The target was an EthD domain-containing protein from Sordariomycetes, with the sequence: MTYSVLIFTYRKPGTTPEQFRAHYESSHVPLIKEIVGKHFPLSHTRRYIHRTVGKAEGTERNAKSPASVLMGTQADFEYDALAELTFPDVGAFQTFFSIAQQPKNAARIAADEEKFLDRSKTSAVIVGETLVATK

The starting binder was a nanobody, numbered here sequentially along its chain: QVQLQESGGGLVQPGGSLRLSCAASGFTFSSYGMSWVRQAPGEGREWVSSIMRSPDFTYYADSVKGRFTIARDNVKNTLYLLMDSLKSDDTAVYYCARDPFLYGSDSWGQGTQVTVSS

The two are predicted to dock like this:
């Protein structure tokens, strides 16, 4: 049974959704891969909220970058990306975490996050079970 | 203001045990991950153990696995490190640290000295 974690991230104040995505893709994910090496997860999937340029109500953070909401409110989608990291098992995740938590490694990761994340808003949660229905 | 106060350090013989405590105040303790970090004389800081907001999720450096146990009491706002089977290599100042993020710390206490000597 695989082990997955979801990470919700918010762009740094004063940056655009495009700048956030570009940095996440070109700098942050490669940095994580460099730091953890072979302990990189089986997959690191980023899903970016679709945003347009315009005026939005109900959100201060995204007043000029509304989410394309199908159901719910702008406040429900204040995060810019949902990442899913999938590991072979909990032991693999624990090894990944322990490498990232080493002080030199954690400092490098933090420095990169300060360039593109609102780190105060970042949240993470463990996925219970992933079940797939197919055609 | 974030305040972290470690206690419980001391002198112990090899093979001995110690229990470190860290009293936390100035923030909502249950909302943060917490870590123990240590620093031996002349060395850089070394991560020892972390515990997530949920106390069931604990992680250990390879050097301490099976010997150290991290725990938290979210009612008493206290972090613990139970240290068993101590070795001379465990001699260090031990710091309690607050983890506002999945990894990495933003605040530390003053530290408590652990000395393992025969």
């Amino acid at each position: 049974m695989t082990y997955s974690v979801l990470i919700f991230t918010y762009r740094k104040p004063g940056t655009t959704p495009e700048q956030f995505r570009a940095h996440y893709e070109s700098s942050h994910v490669p940095l994580i891969k460099e730091i953890v090496g072979k302990h990189f997860p089986l997959s690191h999937t980023r899903r970016y909220i679709h945003r347009t340029v315009g005026k939005a109500e109900g959100t201060e953070r995204n007043a000029k970058s509304p989410a394309s909401v199908l159901m719910g409110t702008q406040a429900d989608f204040e995060y810019d990306a949902l990442a899913e990291l999938t590991f072979p098992d909990v032991g693999a995740f624990q090894t990944f975490f322990s490498i990232a938590q080493q002080p030199k490694n954690a400092a490098r990761i933090a420095a990169d996050e300060e360039k593109f994340l609102d780190r105060s808003k970042t949240s993470a949660v463990i996925v219970g079970e992933t079940l797939v229905a197919t055609k | 203001q974030v305040q972290l106060q470690e206690s419980g350090g001391g002198l112990v013989q090899p093979g001995g045990s110690l229990r470190l405590s860290c009293a936390a105040s100035g923030f909502t303790f249950s909302s943060y991950g917490m870590s123990w970090v240590r620093q031996a004389p002349g060395e850089g800081r070394e991560w020892v153990s972390s515990i997530m907001r949920s106390p069931d999720f604990t992680y250990y450096a390879d050097s301490v696995k099976g010997r150290f146990t991290i725990a938290r009491d979210n009612v008493k706002n206290t972090l613990y490190l139970l240290m068993d089977s101590l070795k001379s290599d465990d001699t260090a100042v031990y710091y309690c640290a607050r983890d506002p993020f999945l990894y990495g710390s933003d605040s530390w206490g003053q530290g408590t000295q652990v000395t393992v000597s025969s």

All structures and effects on binding described here were computed, and none was measured.

The first trial made the swap Y103R, which in silico sharply lowered affinity for the target. In the binder's CDR3 loop, Tyr103 had rested against the target's helical residues Ala100, Gln101 and Ile109. With arginine, no reliable bound arrangement emerged. In this setting, a flexible, charged side chain was apparently a poor substitute for a ring on a largely nonpolar patch.

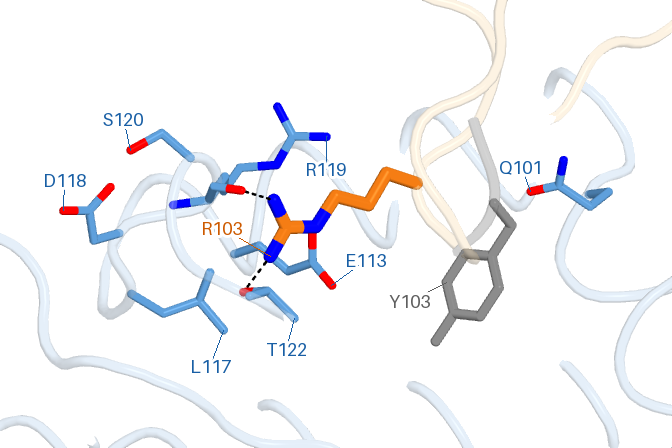
Y103R near target Gln101, Glu113 and Arg119, with the old side chain in gray, the new one in orange and target residues in blue. In every panel, a dashed line is a polar contact in that particular model; the text counts only contacts that most of the models share.

For Y103F, the prediction was improved binding. Phenylalanine kept the contacts with target Ala100 and Ile109 and exchanged Gln101 for Phe96 and Phe97, while the binder's Leu102 lost its contact with Phe97. Removing the hydroxyl probably let the ring settle among more hydrophobic neighbors. The swap was carried forward.

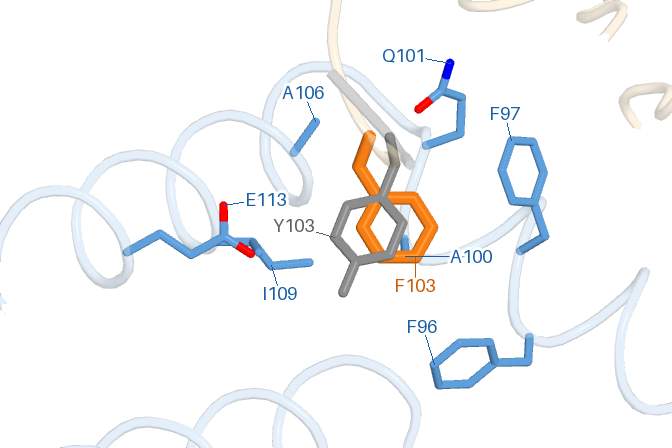
Y103F with target Phe96, Phe97, Ala100 and Ile109.

The computed verdict on D99E was a loss. Asp99 in CDR3 only grazed target Gln101 at this stage. The longer glutamate formed a hydrogen bond to it, but the bond from the binder's Ser35 to the same glutamine disappeared. One polar contact thus came at the expense of another, perhaps with poorer geometry, and aspartate stayed.

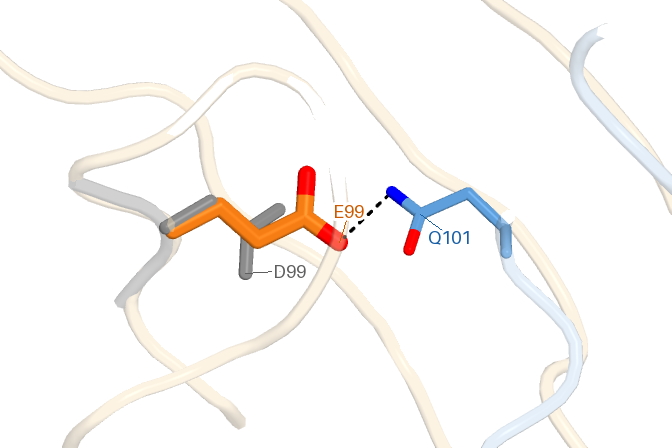
D99E beside target Gln101.

When G104S was introduced into the best design so far, predicted binding declined steeply. Gly104 in CDR3 had hydrogen-bonded to target Gln101 through its backbone, and the serine variant could not be placed on the target with confidence. Glycine fits tight spaces and permits unusual backbone angles, and the loop may have needed either property.

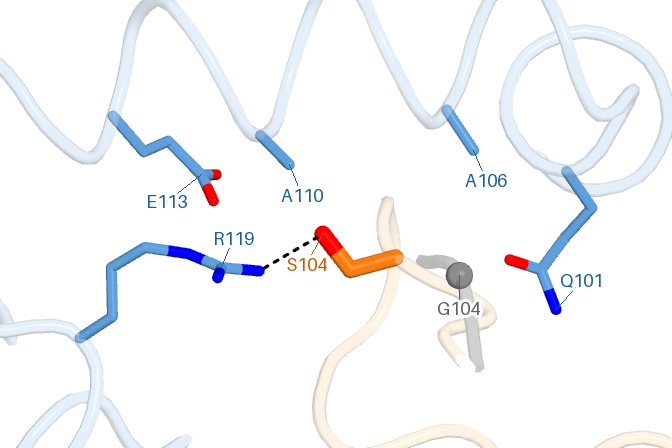
G104S with target Gln101, Ala106, Ala110 and Arg119.

S50Y pushed modelled binding far downward. Ser50, in CDR2, had lain against target Phe97 while hydrogen-bonding to Gln101. Tyrosine also carries a hydroxyl, but holds it at the far end of a bulky ring. No dependable complex was found, which suggested too little room at this position.

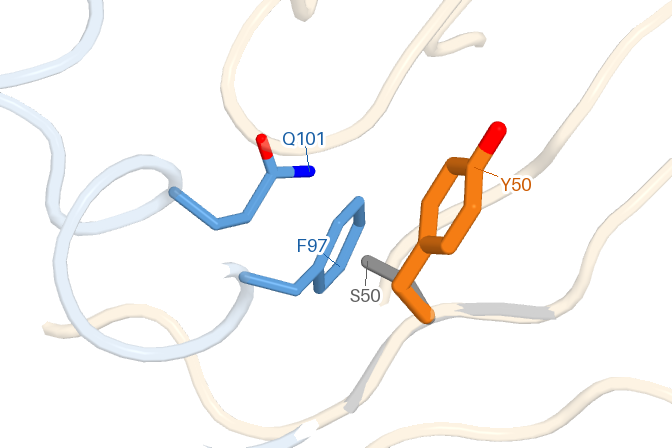
S50Y laid onto the earlier design's pose, with target Phe97 and Gln101.

In silico, S105Y raised affinity for the target. Ser105 in CDR3 had made no lasting contact, whereas tyrosine lay against target Gln101, Pro103 and Ala106 and hydrogen-bonded to the Gln101 backbone. Putting an idle position to both uses plausibly explained the gain, and the swap was kept.

The surrounding contacts changed too. Binder Val37 met target Pro103, and binder Asp99 gained a hydrogen bond to Gln101 as Ser35 lost one. The binder's Phe101 moved from target Arg119 to Ala124, and its Phe103 left target Phe97.

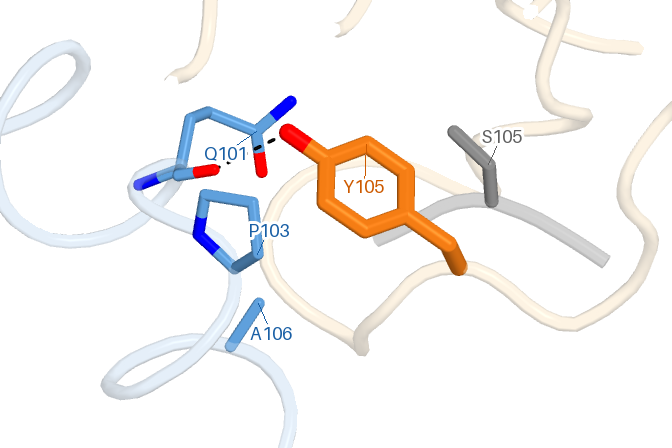
S105Y with target Gln101, Pro103 and Ala106.

The net prediction for Y59I+P100D+F103T was essentially unaffected binding. In CDR2, Ile59 retained the tyrosine's contacts with target Gln94 and Phe97 but lost Phe93. Binder position 100 had no stable partner as proline or aspartate. Phe103, by now lying against target Ile7, Glu113, Leu117 and Thr122, gave way to a threonine that kept only its backbone hydrogen bond to Arg119. The binder's Phe57 and Phe101 picked up target Phe93 and Ile7, respectively, possibly offsetting the losses. The set was not adopted.

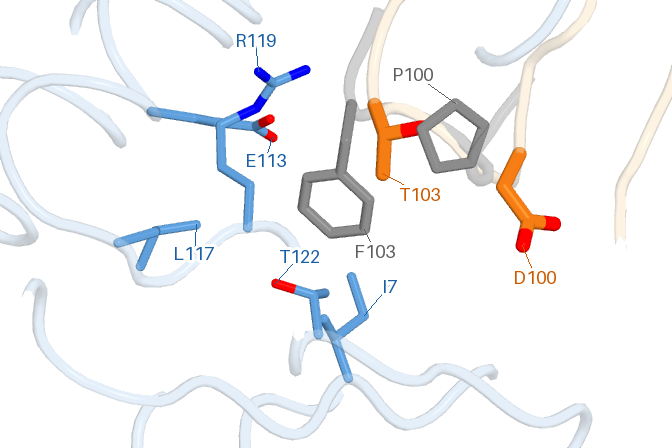
P100D+F103T with target Ile7, Glu113, Leu117, Arg119 and Thr122.

With L102S in the best design so far, predicted binding declined. Leu102 in CDR3 had nestled against target Phe96 and Phe97, whereas Ser102 made a backbone hydrogen bond to Gln101. Binder Phe103 returned to target Phe97, and binder Val37 parted from Pro103. The new contacts seemingly did not repay the removal of leucine from an aromatic surface.

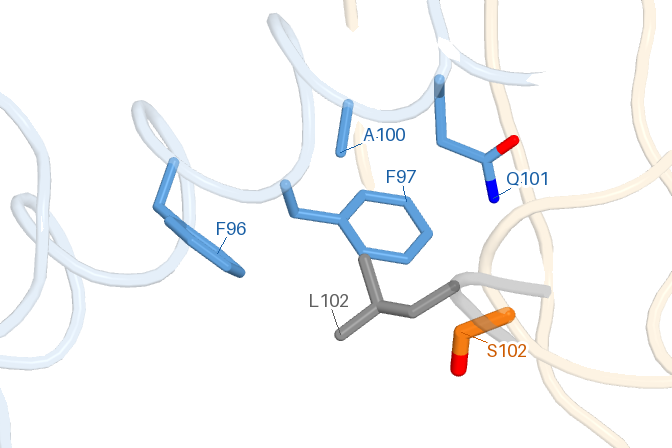
L102S with target Phe96, Phe97, Ala100 and Gln101.

F103P moved computed binding downward. Proline preserved the backbone hydrogen bond to target Arg119, but sat against Ala100, Gln101, Ala106 and Ile109 in place of the target patch around Ile7 and Leu117. Its ring restricts the backbone and may have strained CDR3, although the contacts alone did not explain the loss.

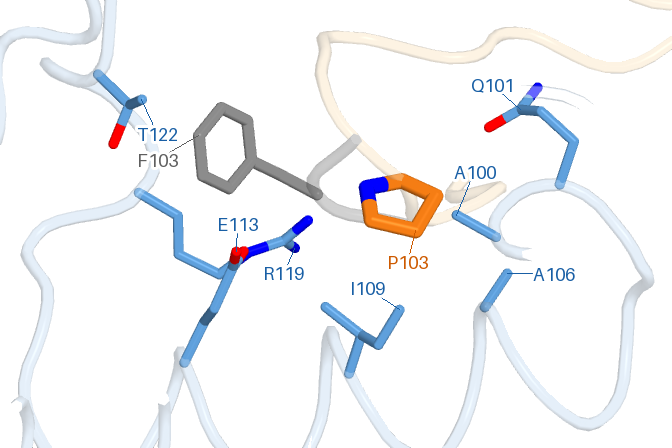
F103P with target Ala100, Gln101, Ala106, Ile109 and Arg119.

S50L was expected to lower affinity greatly. Leucine still touched target Phe97 but could not reproduce the serine's hydrogen bond to Gln101, and the binder's Met52 lost its own contact with Phe97. Even beside an aromatic ring, a small polar group appeared to be worth more than added hydrophobic bulk.

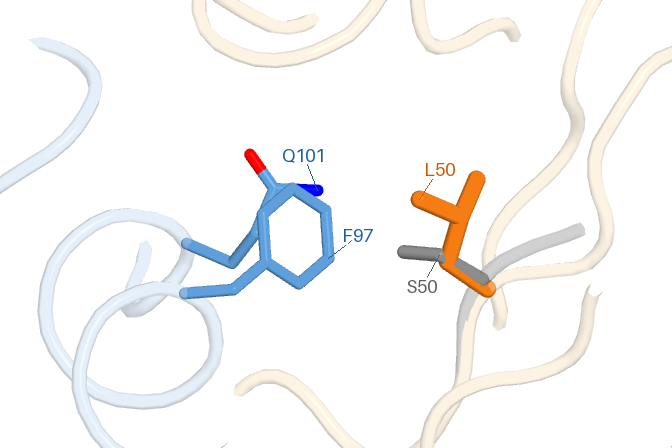
S50L with target Phe97 and Gln101.

For S50N+F103M+G104R, the predicted result was much poorer binding. No credible complex remained in which to follow the hydrogen bonds that binder Ser50 and Phe103 had made to target Gln101 and Arg119. The loss could not be assigned to one swap, though two of the positions had already responded badly to larger residues.

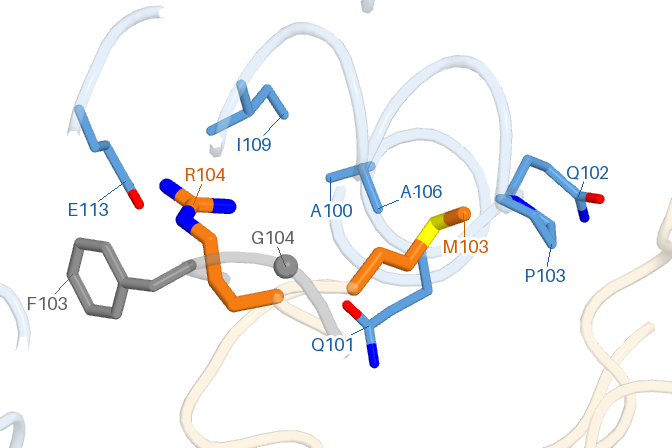
F103M+G104R laid onto the earlier design's pose, with target residues including Gln101, Ala106, Ile109 and Glu113.

On G104N, the computed verdict was a heavy loss. The binder's glycine had only brushed target Ala106, Ala110 and Arg119. Asparagine leaned on Arg119, but the nanobody shifted on the target and its Phe101 lost hold of Ala124. As with serine, adding a side chain seemed to disturb the fit of the loop, so sparse contacts were no sign that a position was free to vary.

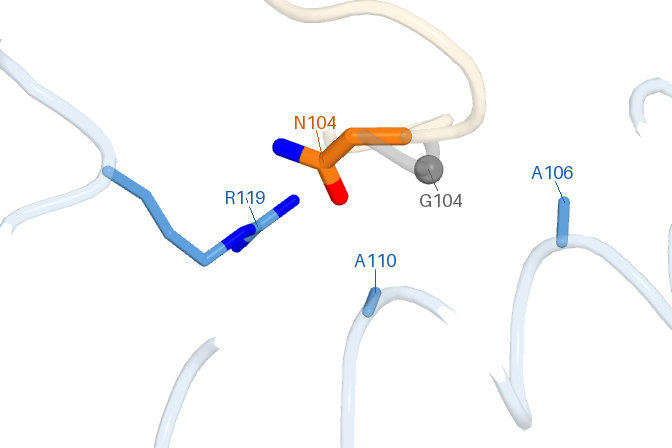
G104N with target Ala106, Ala110 and Arg119.

When Y105K was placed in the best design so far, modelled binding fell sharply. The binder's tyrosine had covered target Gln101, Pro103 and Ala106 and bonded to the Gln101 backbone, while the lysine variant found no convincing placement. Lysine can donate hydrogen bonds, but it lacks the broad, flat face that this helical surface appeared to favor.

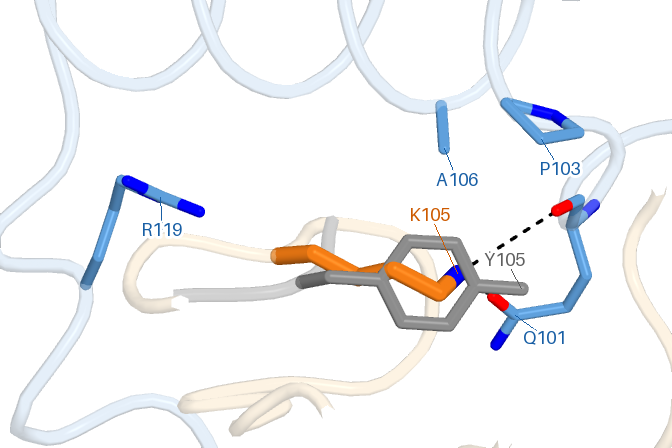
Y105K with target Gln101, Pro103, Ala106 and Arg119.

S50I sent predicted binding downward, though less severely than S50L. Isoleucine likewise kept target Phe97 and forfeited the hydrogen bond to Gln101. A new hydrogen bond from binder Tyr59 to Tyr3, on a target strand, may have softened the loss. Serine was retained.

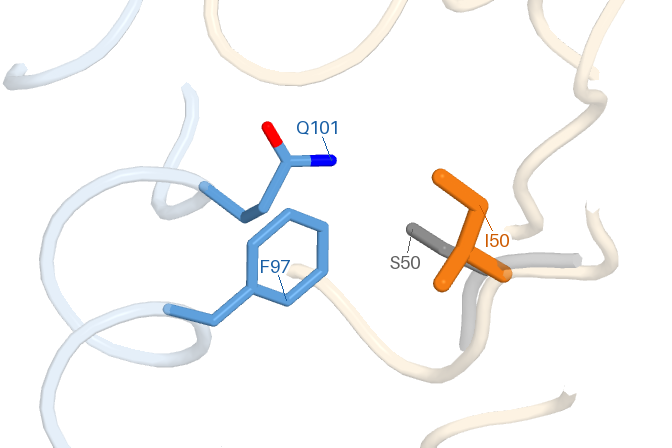
S50I with target Phe97 and Gln101.

In silico, Y105I cut affinity for the target by a large margin. Isoleucine offered neither the ring that had spanned target Gln101, Pro103 and Ala106 nor a hydroxyl for hydrogen bonding, and the bound structure became uncertain. Together with the lysine result, this suggested that neither hydrophobicity nor a donor group was enough alone.

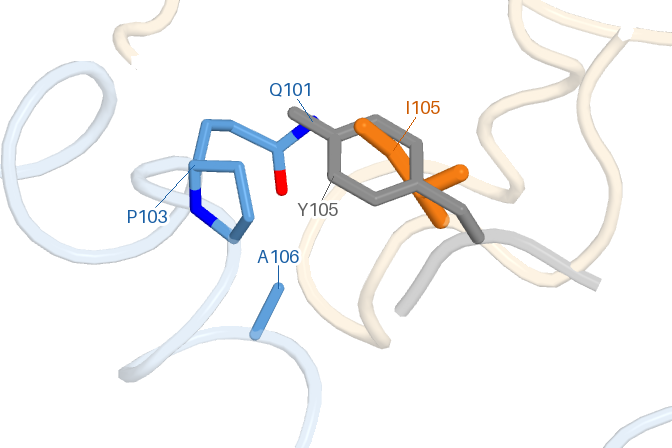
Y105I with target Gln101, Pro103 and Ala106.

The overall prediction for F57L+P100D+F103R was improved binding. Leu57 in CDR2 preserved the contact with Ile126 on a target strand, and Asp100, like the proline before it, made no persistent contact. Arg103 gave up the phenylalanine's packing but kept the backbone hydrogen bond to target Arg119 and added a bond to that residue's backbone, despite bringing two positive charges close together. Binder Phe101 took over the contact with target Ile7.

The added hydrogen bond may have helped, but no swap was isolated, and all three were carried forward. Arginine at binder position 103 had fared badly in the first trial, so its effect apparently depended on the surrounding residues, which now included Tyr105.

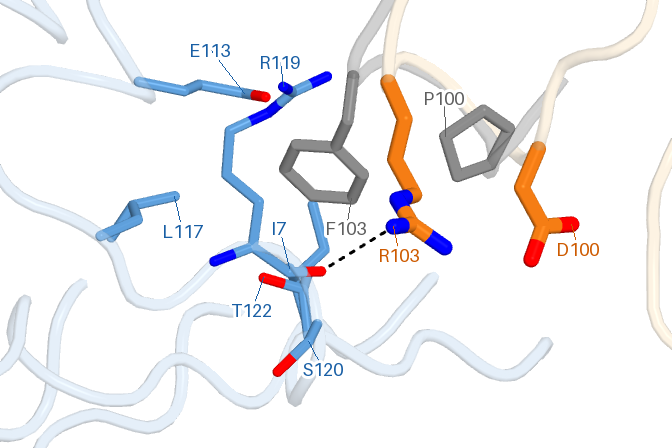
P100D+F103R with target Ile7, Glu113, Arg119 and Ser120.

The computed verdict on D99S was neutral. Serine gave up the aspartate's hydrogen bond and only skimmed target Gln101. Meanwhile, binder Arg103 settled against target Arg119, and binder Val37 lost Pro103. The bond from position 99 therefore looked dispensable in this design, but the swap offered no clear advantage and was not kept.

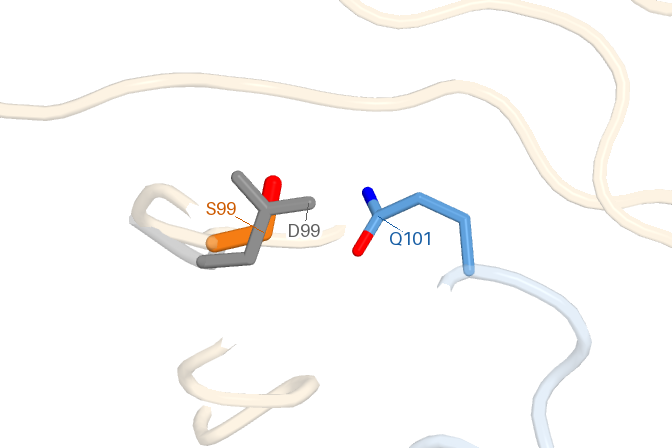
D99S beside target Gln101.

When S31G was introduced into the best design so far, predicted binding held steady. This CDR1 position had no sustained contact with the target as either serine or glycine, which probably accounted for its tolerance. Serine stayed.

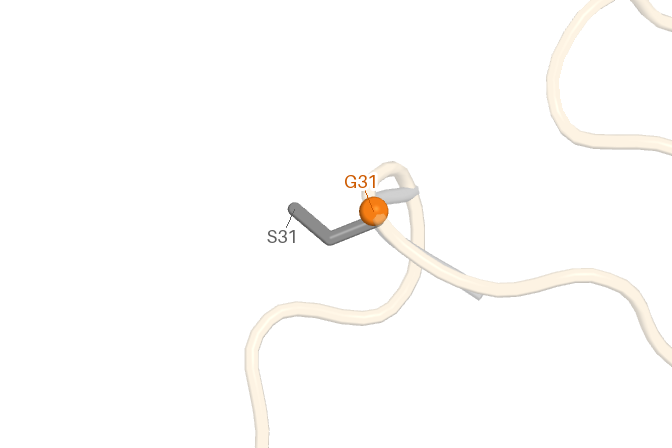
S31G, with no target residue close enough to be drawn.

The best design overall was the one produced by the sixteenth trial. It differed from the start by F57L+P100D+Y103R+S105Y, had a confidently modelled interface, and was predicted to bind far better.

Its sequence was: QVQLQESGGGLVQPGGSLRLSCAASGFTFSSYGMSWVRQAPGEGREWVSSIMRSPDLTYYADSVKGRFTIARDNVKNTLYLLMDSLKSDDTAVYYCARDDFLRGYDSWGQGTQVTVSS

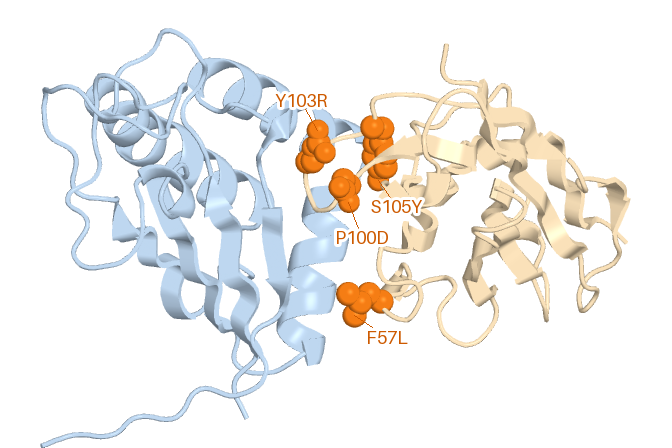
The whole final complex, with the target in pale blue, the binder in pale orange and the side chains that differ from the start as orange spheres.

Taken together, the predictions favored a binder that surrounded target Phe97 with mostly nonpolar groups and offered hydrogen bonds to nearby Gln101. In the final model, the binder's Trp47, Tyr59, Phe101 and Leu102 gathered around Phe97, while a small, polar Ser50 served both target residues. Binder position 105 did best with tyrosine, which joined a bond to the Gln101 backbone with packing on target Pro103 and Ala106. Framework Val37 and Arg45 also met that proline, and binder Leu57 and Phe101 extended the interface onto the target's strands.

At binder position 103 the preference depended on context: phenylalanine suited the starting loop, and arginine, bonded to target Arg119, was accommodated in the final combination. Position 31 tolerated glycine, and position 99 tolerated serine but lost ground with the longer glutamate. The predictions argued against bulk at binder position 50, serine in place of the hydrophobic Leu102, proline at 103, a side chain at Gly104, and the loss of tyrosine at 105.